Scientist: The target is a DUF1828 domain-containing protein from Clostridiales bacterium 43-6, or possibly one domain of it: MDMRISKINNDDGSIELYFEGIGHWDDCELIINILVNENQCLVINENDMITDKDVFMKFKDIEFLLRHDYMLGNFLYTTNKSDFSTLEYLANNVIESIKVKFDNIQK

The starting binder is a nanobody, numbered sequentially along its chain: QVQLQESGGGLVQAGGSLRLSCAASGSVLEYFRVTWYRQAPGKQREWVATMGLRGKTKYASSVEGRFTLSRDNAKNTVYLQMNSLKPEDTAVYYCNLRFISFEYWGQGTQVTVSS

Backbone model:
């Protein structure tokens, strides 16, 4: 199972955390479900487009974006570097939750 | 392993109703996107209805208003209620479950609607 988080630091200070191996549109719904139900996140707003989906989310006082891009897959996005460690924690929690569910399906 | 057992198909007269069942074993159905497809003889398989992980349902235009997709978590089963059936609904109906890279298909259940 090749699920992991990869990080891109952009020159403008924004950060992208990619859910590797979890890139399909259906997987975005699973990520949302885990963030909301298992990680105390809230969905503030959703914007569905033909090829992409933006999910504006909040964890405590931190607002961030979960984006599905047709070519790039699913990723978390923030323009605030001080939020990175929290978003990385959340992303890793999602990966761990999916691994547990994956193992339960295999049994 | 997840295994699917479809049931509820049969012969019914036009205007009648059937309820198809798709029972899953070996996993929690809640984590799966559930889709029904159908395939009539000599035709391509066509999408019928989908239930997403957050419970949102979508239907093909040919069945909207007549078919209802529902889930019973206690029985680990998904249902497709088919009302006001028409001869053109005659097909083998397949249940499909998806979680990440896992995809599971039932064997199909025949629905035949006589005029």

Where do they meet?

Colleague: Mainly on two helical stretches of the target. One carries acidic D26, D27 and E29 beside hydrophobic L30 and I32, with E46 on a nearby strand. The other presents I98, K101, F102 and I105. All structures and outcomes here come from computational prediction, with nothing measured. Each variant is compared with the template, the best design so far.

Scientist: Would you estimate that Y31E/I100N strengthens, weakens or preserves binding?

Colleague: Weakens, by this estimate. In the template, Y31 in CDR1 rests against target K101, and I100 in CDR3 against target L30 and I98. The variant cannot be placed reliably, so its contacts are unknown. Polar asparagine may suit that hydrophobic patch poorly, but the replacements aren't tested separately.

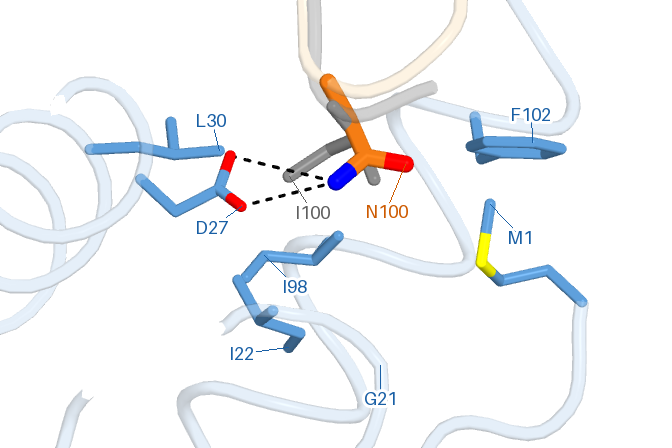
Close-up of I100N near target L30 and I98, with the old side chain gray, the new one orange and target residues blue. Dashes in these pictures mark polar contacts in a single prediction; the text goes by what most predictions agree on, which may be fewer bonds.

Scientist: What does R54K do to binding?

Colleague: It is predicted to weaken binding greatly. R54, in CDR2, forms salt bridges with target E29 and E46 and lies against I32, despite the target's positive K53 nearby. With lysine, no dependable pose emerges. Since the charge is unchanged, I infer that arginine's reach and broad guanidinium group matter.

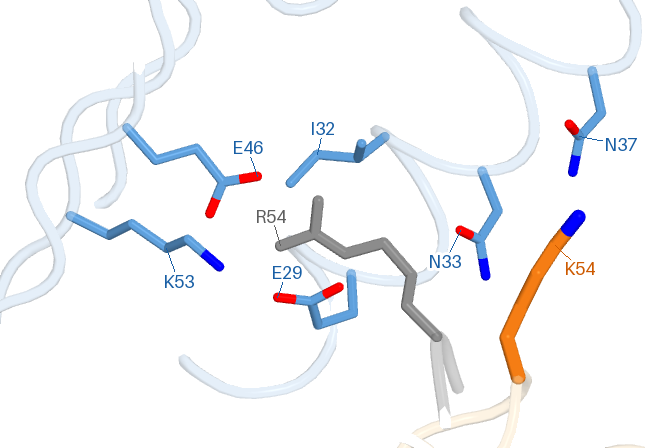
Close-up of R54K with target E29, I32, E46 and K53.

Scientist: Say whether F102L hurts or helps.

Colleague: Helps, in the prediction. This CDR3 leucine touches target F102, I105 and Q106, just as the phenylalanine does, and binder F99 now also reaches target I98. The replacement may let the loop settle better against the helix. F102L enters the template.

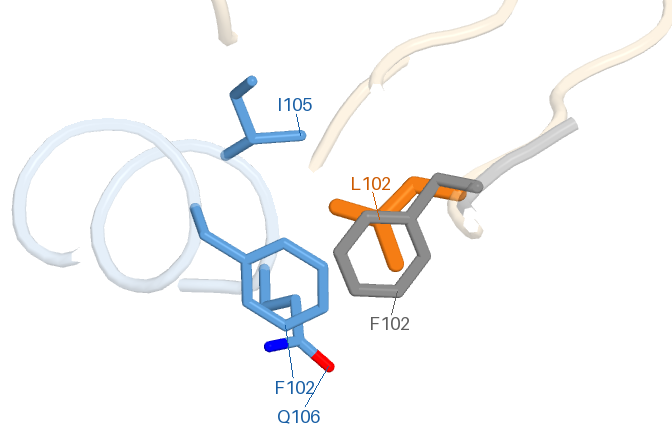
Close-up of binder F102L with target F102, I105 and Q106.

Scientist: Is S27F/F99N likely to strengthen, weaken or preserve binding?

Colleague: Weaken it greatly, by this estimate. S27 in CDR1 only grazes target I105, whereas F99 in CDR3 nestles among target L30, I98, K101, F102 and I105. The variant has no trustworthy pose. Losing a ring that spans both helices is the likelier cause, though S27F could contribute.

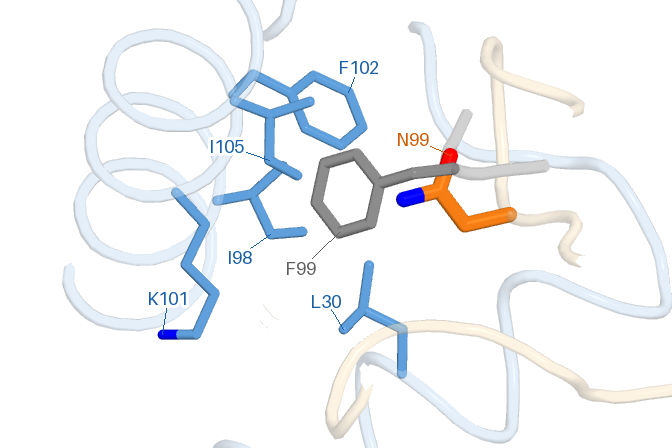
Close-up of F99N with target L30, I98, K101, F102 and I105.

Scientist: What does G26Q do?

Colleague: Nothing notable; predicted binding holds steady. G26 in CDR1 has no lasting contact. Glutamine brushes target I105 and K107, and binder V28 comes to rest on I105, but these peripheral touches apparently add little. The template keeps glycine.

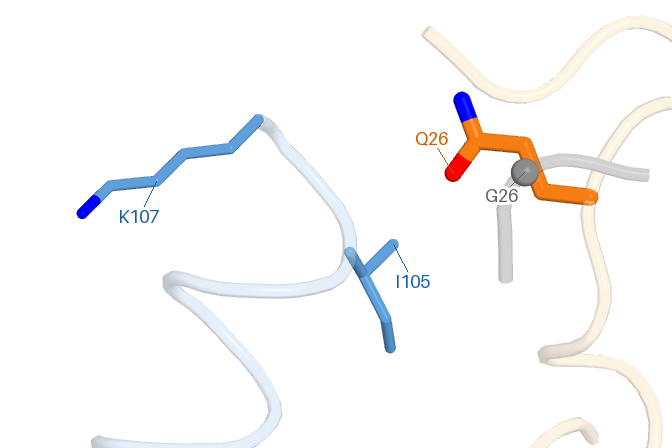
Close-up of G26Q with target I105 and K107.

Scientist: Does Y31D/L53I hurt or help?

Colleague: Helps, as modelled. D31 lies against target K101 as the tyrosine does, and its carboxylate adds a salt bridge to that lysine. In CDR2, I53 keeps leucine's contact with target L30. The charge pairing is a plausible explanation, but neither replacement is isolated, and the earlier variant with acidic E31 fares worse alongside I100N. Both replacements join the template.

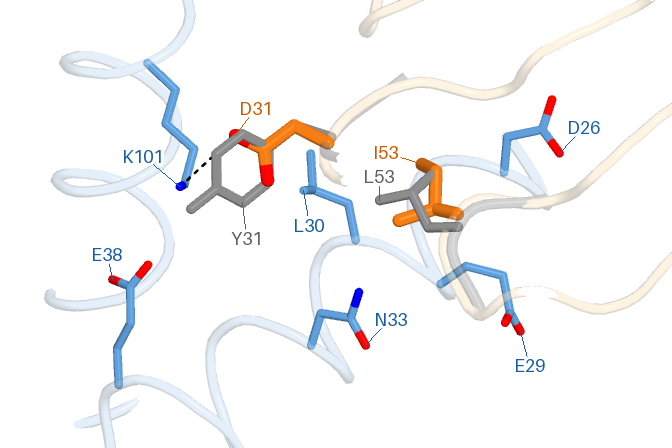
Close-up of L53I and Y31D with target D26, E29, L30 and K101.

Scientist: What's your estimate for E30F/L102V: stronger, weaker or unchanged?

Colleague: Weaker, by this estimate. Binder position 30, in CDR1, skims target N33 with either side chain. Valine at 102 still meets target F102 but gives up I105 and Q106. It may be too short for this spot, although E30F could share responsibility.

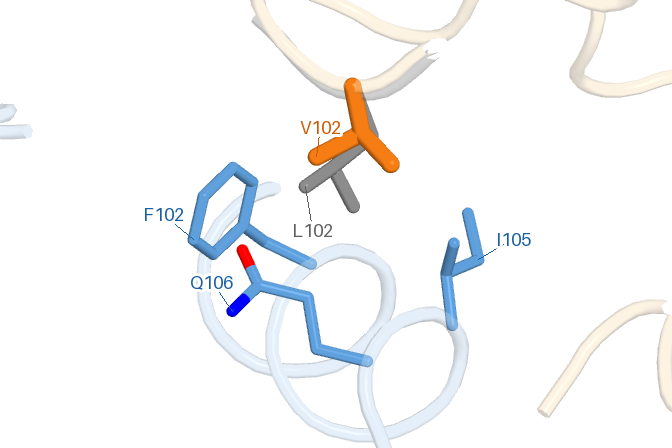
Close-up of L102V with target F102, I105 and Q106.

Scientist: What does R33K/R98Y/L102Y do to binding?

Colleague: It strengthens predicted binding. K33 in CDR1 preserves arginine's packing and salt bridge with target D26. In CDR3, R98 has no stable partner, while Y98 lies against target D26 and hydrogen-bonds to D27. Y102 keeps target F102 and trades I105 and Q106 for M1, so those contacts of leucine's aren't indispensable.

Elsewhere, binder V2 gains a backbone hydrogen bond with target I105. Binder I100 gains target I22 and loses F102, and binder F99 loses target I98. This variant alone can't apportion the credit, and all three replacements carry forward.

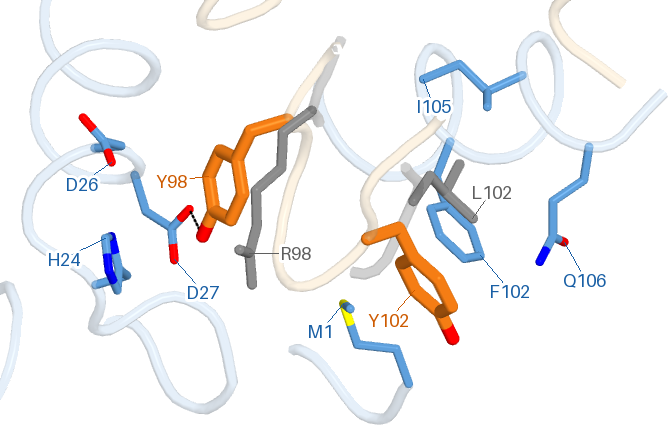
Close-up of L102Y and R98Y with target M1, D26, D27 and F102.

Scientist: Say whether E30Y/F32G hurts or helps.

Colleague: Neither, according to the prediction. Y30 hydrogen-bonds to target N37, where glutamate only brushes N33. Glycine at 32, also in CDR1, gives up phenylalanine's contact with target I105, while binder V28 moves against that residue. Gains and losses may cancel, or these contacts may matter little. The template stays.

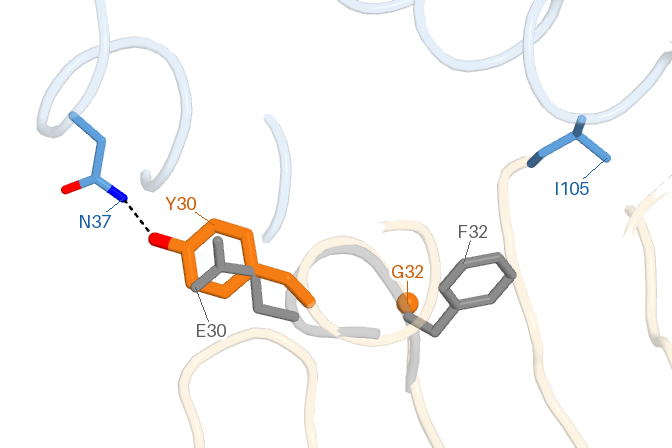
Close-up of E30Y and F32G with target N37 and I105.

Scientist: Would F32M/I53H/I100V strengthen, weaken or preserve binding?

Colleague: Weaken it sharply, by this estimate. M32 still touches target I105. H53 keeps isoleucine's contacts with target D26, E29 and L30, adding a hydrogen bond to D26's backbone. The conspicuous change is at binder position 100: isoleucine touches target M1, I22, D27, L30 and I98, but valine retains only M1, though binder F99 regains I98. I suspect the smaller side chain underfills this hollow, but the other replacements could also cost something.

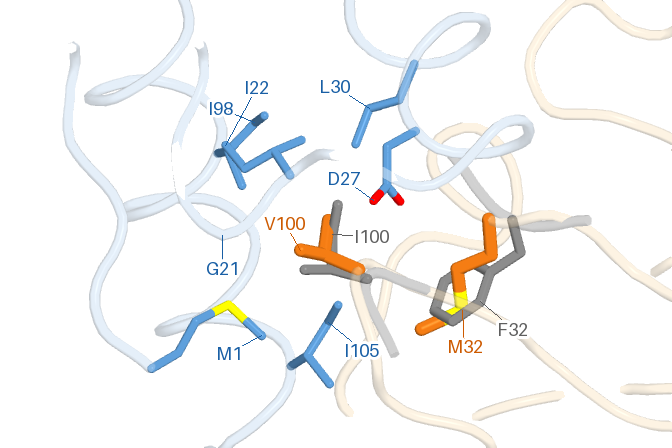
Close-up of I100V and F32M with target M1, I22, L30, I98 and I105.

Scientist: What does R54T do to binding?

Colleague: It weakens predicted binding greatly. Threonine touches and hydrogen-bonds to target E29, as does the backbone of binder I53, but arginine's salt bridges to E29 and E46 and its packing on I32 disappear. Binder V2 also loses its hydrogen bond to target I105, and binder I100 loses I22. A short, neutral side chain seems a poor substitute for arginine's reach across this acidic patch.

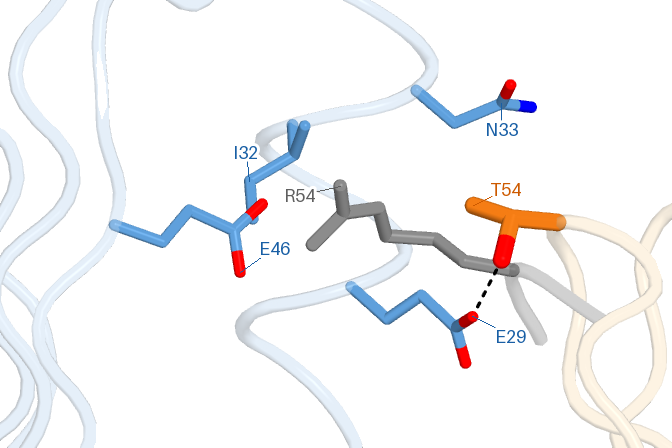
Close-up of R54T with target E29, I32 and E46.

Scientist: Does E30D hurt or help?

Colleague: Neither, as computed. Aspartate keeps the charge and, like glutamate, makes only glancing contact with target N33. Shortening a side chain at the rim seems to matter little, and E30 stays.

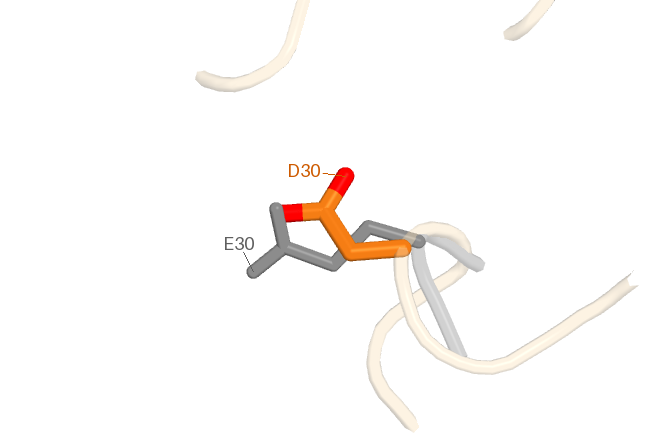
Close-up of E30D, with no target residue near enough to be drawn.

Scientist: Do you expect S101G to strengthen, weaken or preserve binding?

Colleague: Strengthen it, by this estimate. S101 in CDR3 has no consistent contact, and glycine merely grazes target D27. Its neighbor I100 shifts, gaining target F102 while leaving D27 and L30. Glycine permits backbone angles that serine disfavors, so the loop may fit more comfortably, though the contacts alone don't explain the gain. S101G enters the template.

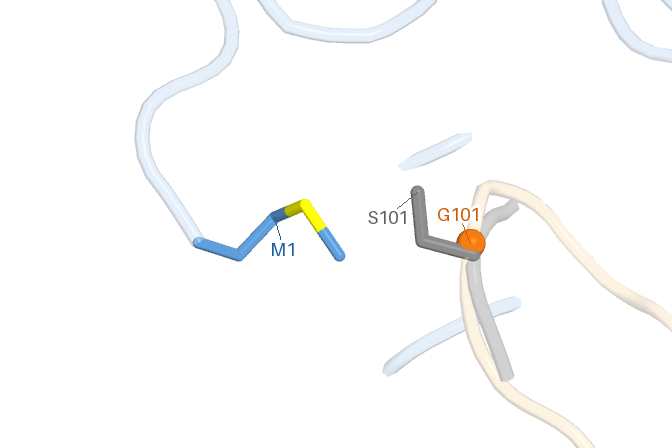
Close-up of S101G with target M1.

Scientist: What does Y98R do?

Colleague: It weakens binding in the prediction. This restores the starting residue and isolates one of the earlier replacements. Tyrosine's packing on target D26 dwindles to a light touch, its hydrogen bond to D27 goes, and binder I53 also loses D26. A positive charge might seem ideal beside aspartates, but the ring and hydroxyl apparently fit better. Y98 remains.

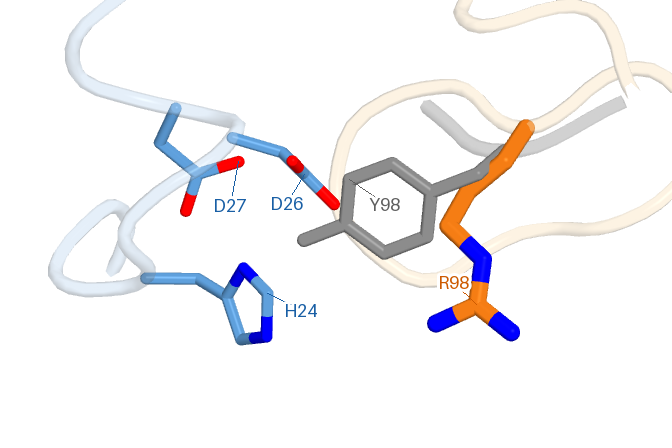
Close-up of Y98R with target H24, D26 and D27.

Scientist: Say whether E30D hurts or helps now that the template has G101.

Colleague: Neither; predicted binding is again about the same. Both acids just skim target N33, so the CDR3 change doesn't appear to give this position a larger role. The template is unchanged.

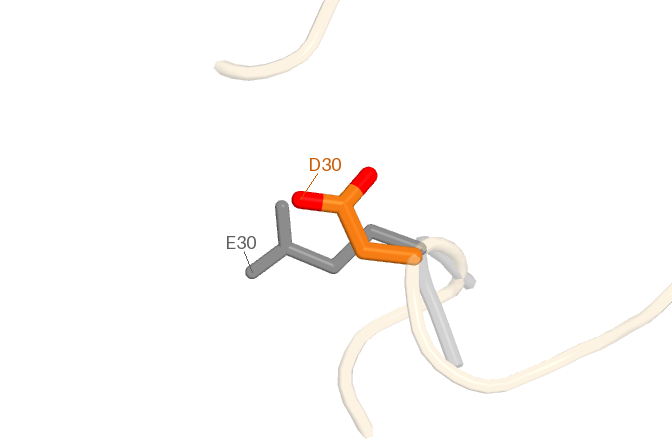
Close-up of E30D in the G101 template, with no target residue within drawing range.

Scientist: What's your estimate for G26L/R54K: stronger, weaker or unchanged?

Colleague: Much weaker, by this estimate. L26 rests on target I105, where glycine only brushes N104 and I105. K54 keeps the salt bridges to target E29 and E46 but loses I32. Binder I53 loses target D26, while binder I100 gains M3. G26L isn't isolated, but R54K alone also fares far worse in the starting design, suggesting that salt bridges aren't enough without arginine's shape and packing.

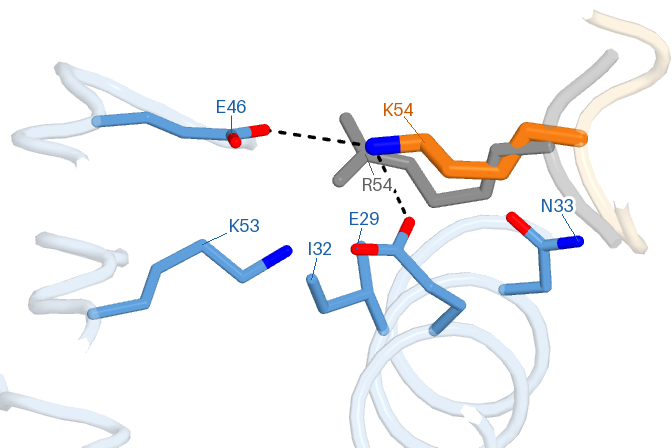
Close-up of R54K with target E29, I32, E46 and K53.

Scientist: What does F99I/Y104L do to binding?

Colleague: It is predicted to weaken binding. I99 holds on to target L30 and I105 but loses K101 and F102. Further along CDR3, leucine at 104 drops tyrosine's contact with target I105. Binder I100 regains target D27 and L30, apparently without making up the difference. The aromatic rings probably cover this surface better, though their separate contributions are unresolved.

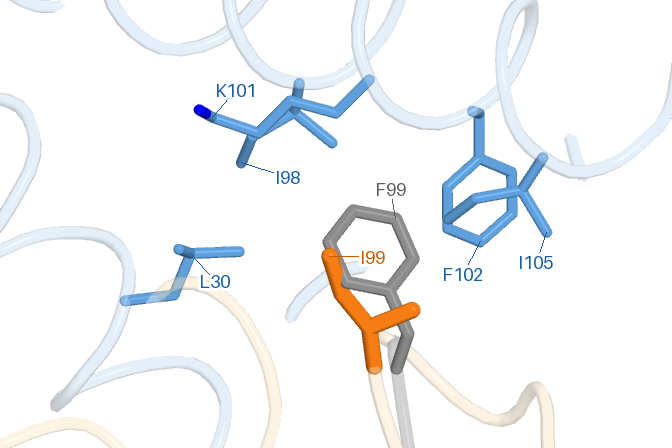
Close-up of F99I with target L30, I98, K101, F102 and I105.

Scientist: Which design comes out best overall?

Colleague: The template carrying Y31D/R33K/L53I/R98Y/S101G/F102Y. It has a confidently modelled interface and is predicted to bind far better than the start: QVQLQESGGGLVQAGGSLRLSCAASGSVLEDFKVTWYRQAPGKQREWVATMGIRGKTKYASSVEGRFTLSRDNAKNTVYLQMNSLKPEDTAVYYCNLYFIGYEYWGQGTQVTVSS

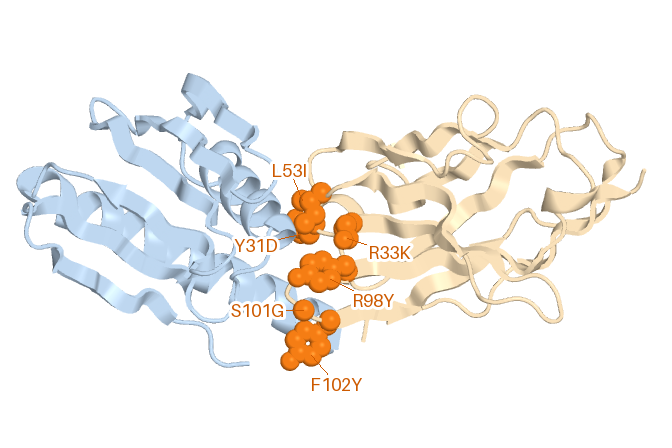
The whole final complex, with the target pale blue, the binder pale orange and side chains that differ from the start as orange spheres.

Scientist: So what does this target want from a binder?

Colleague: The predictions favor a hydrophobic CDR3 flanked by well-placed polar partners. Binder F99 spans target L30, K101, F102 and I105, while binder I100 fills the space by target M1, I22, I98 and F102. Glycine is favored at binder 101. At binder 102, leucine beats phenylalanine, and tyrosine features in the best combination. Binder F32, Y104 and the N-terminus meet target I105.

On the acidic side, the clearest preferences are arginine at binder 54, reaching target E29, E46 and I32, and tyrosine at binder 98, engaging target D26 and D27. The best design also pairs binder K33 with target D26 and binder D31 with target K101, and sets binder I53 against target L30, although those replacements are only assessed in groups.

The predictions argue against lysine or threonine at binder 54 and arginine at 98. Less certainly, because other replacements accompany them, they disfavor smaller or polar side chains at 99 and 100, and valine at 102. The changes tried at binder rim positions 26 and 30 bring no predicted gain.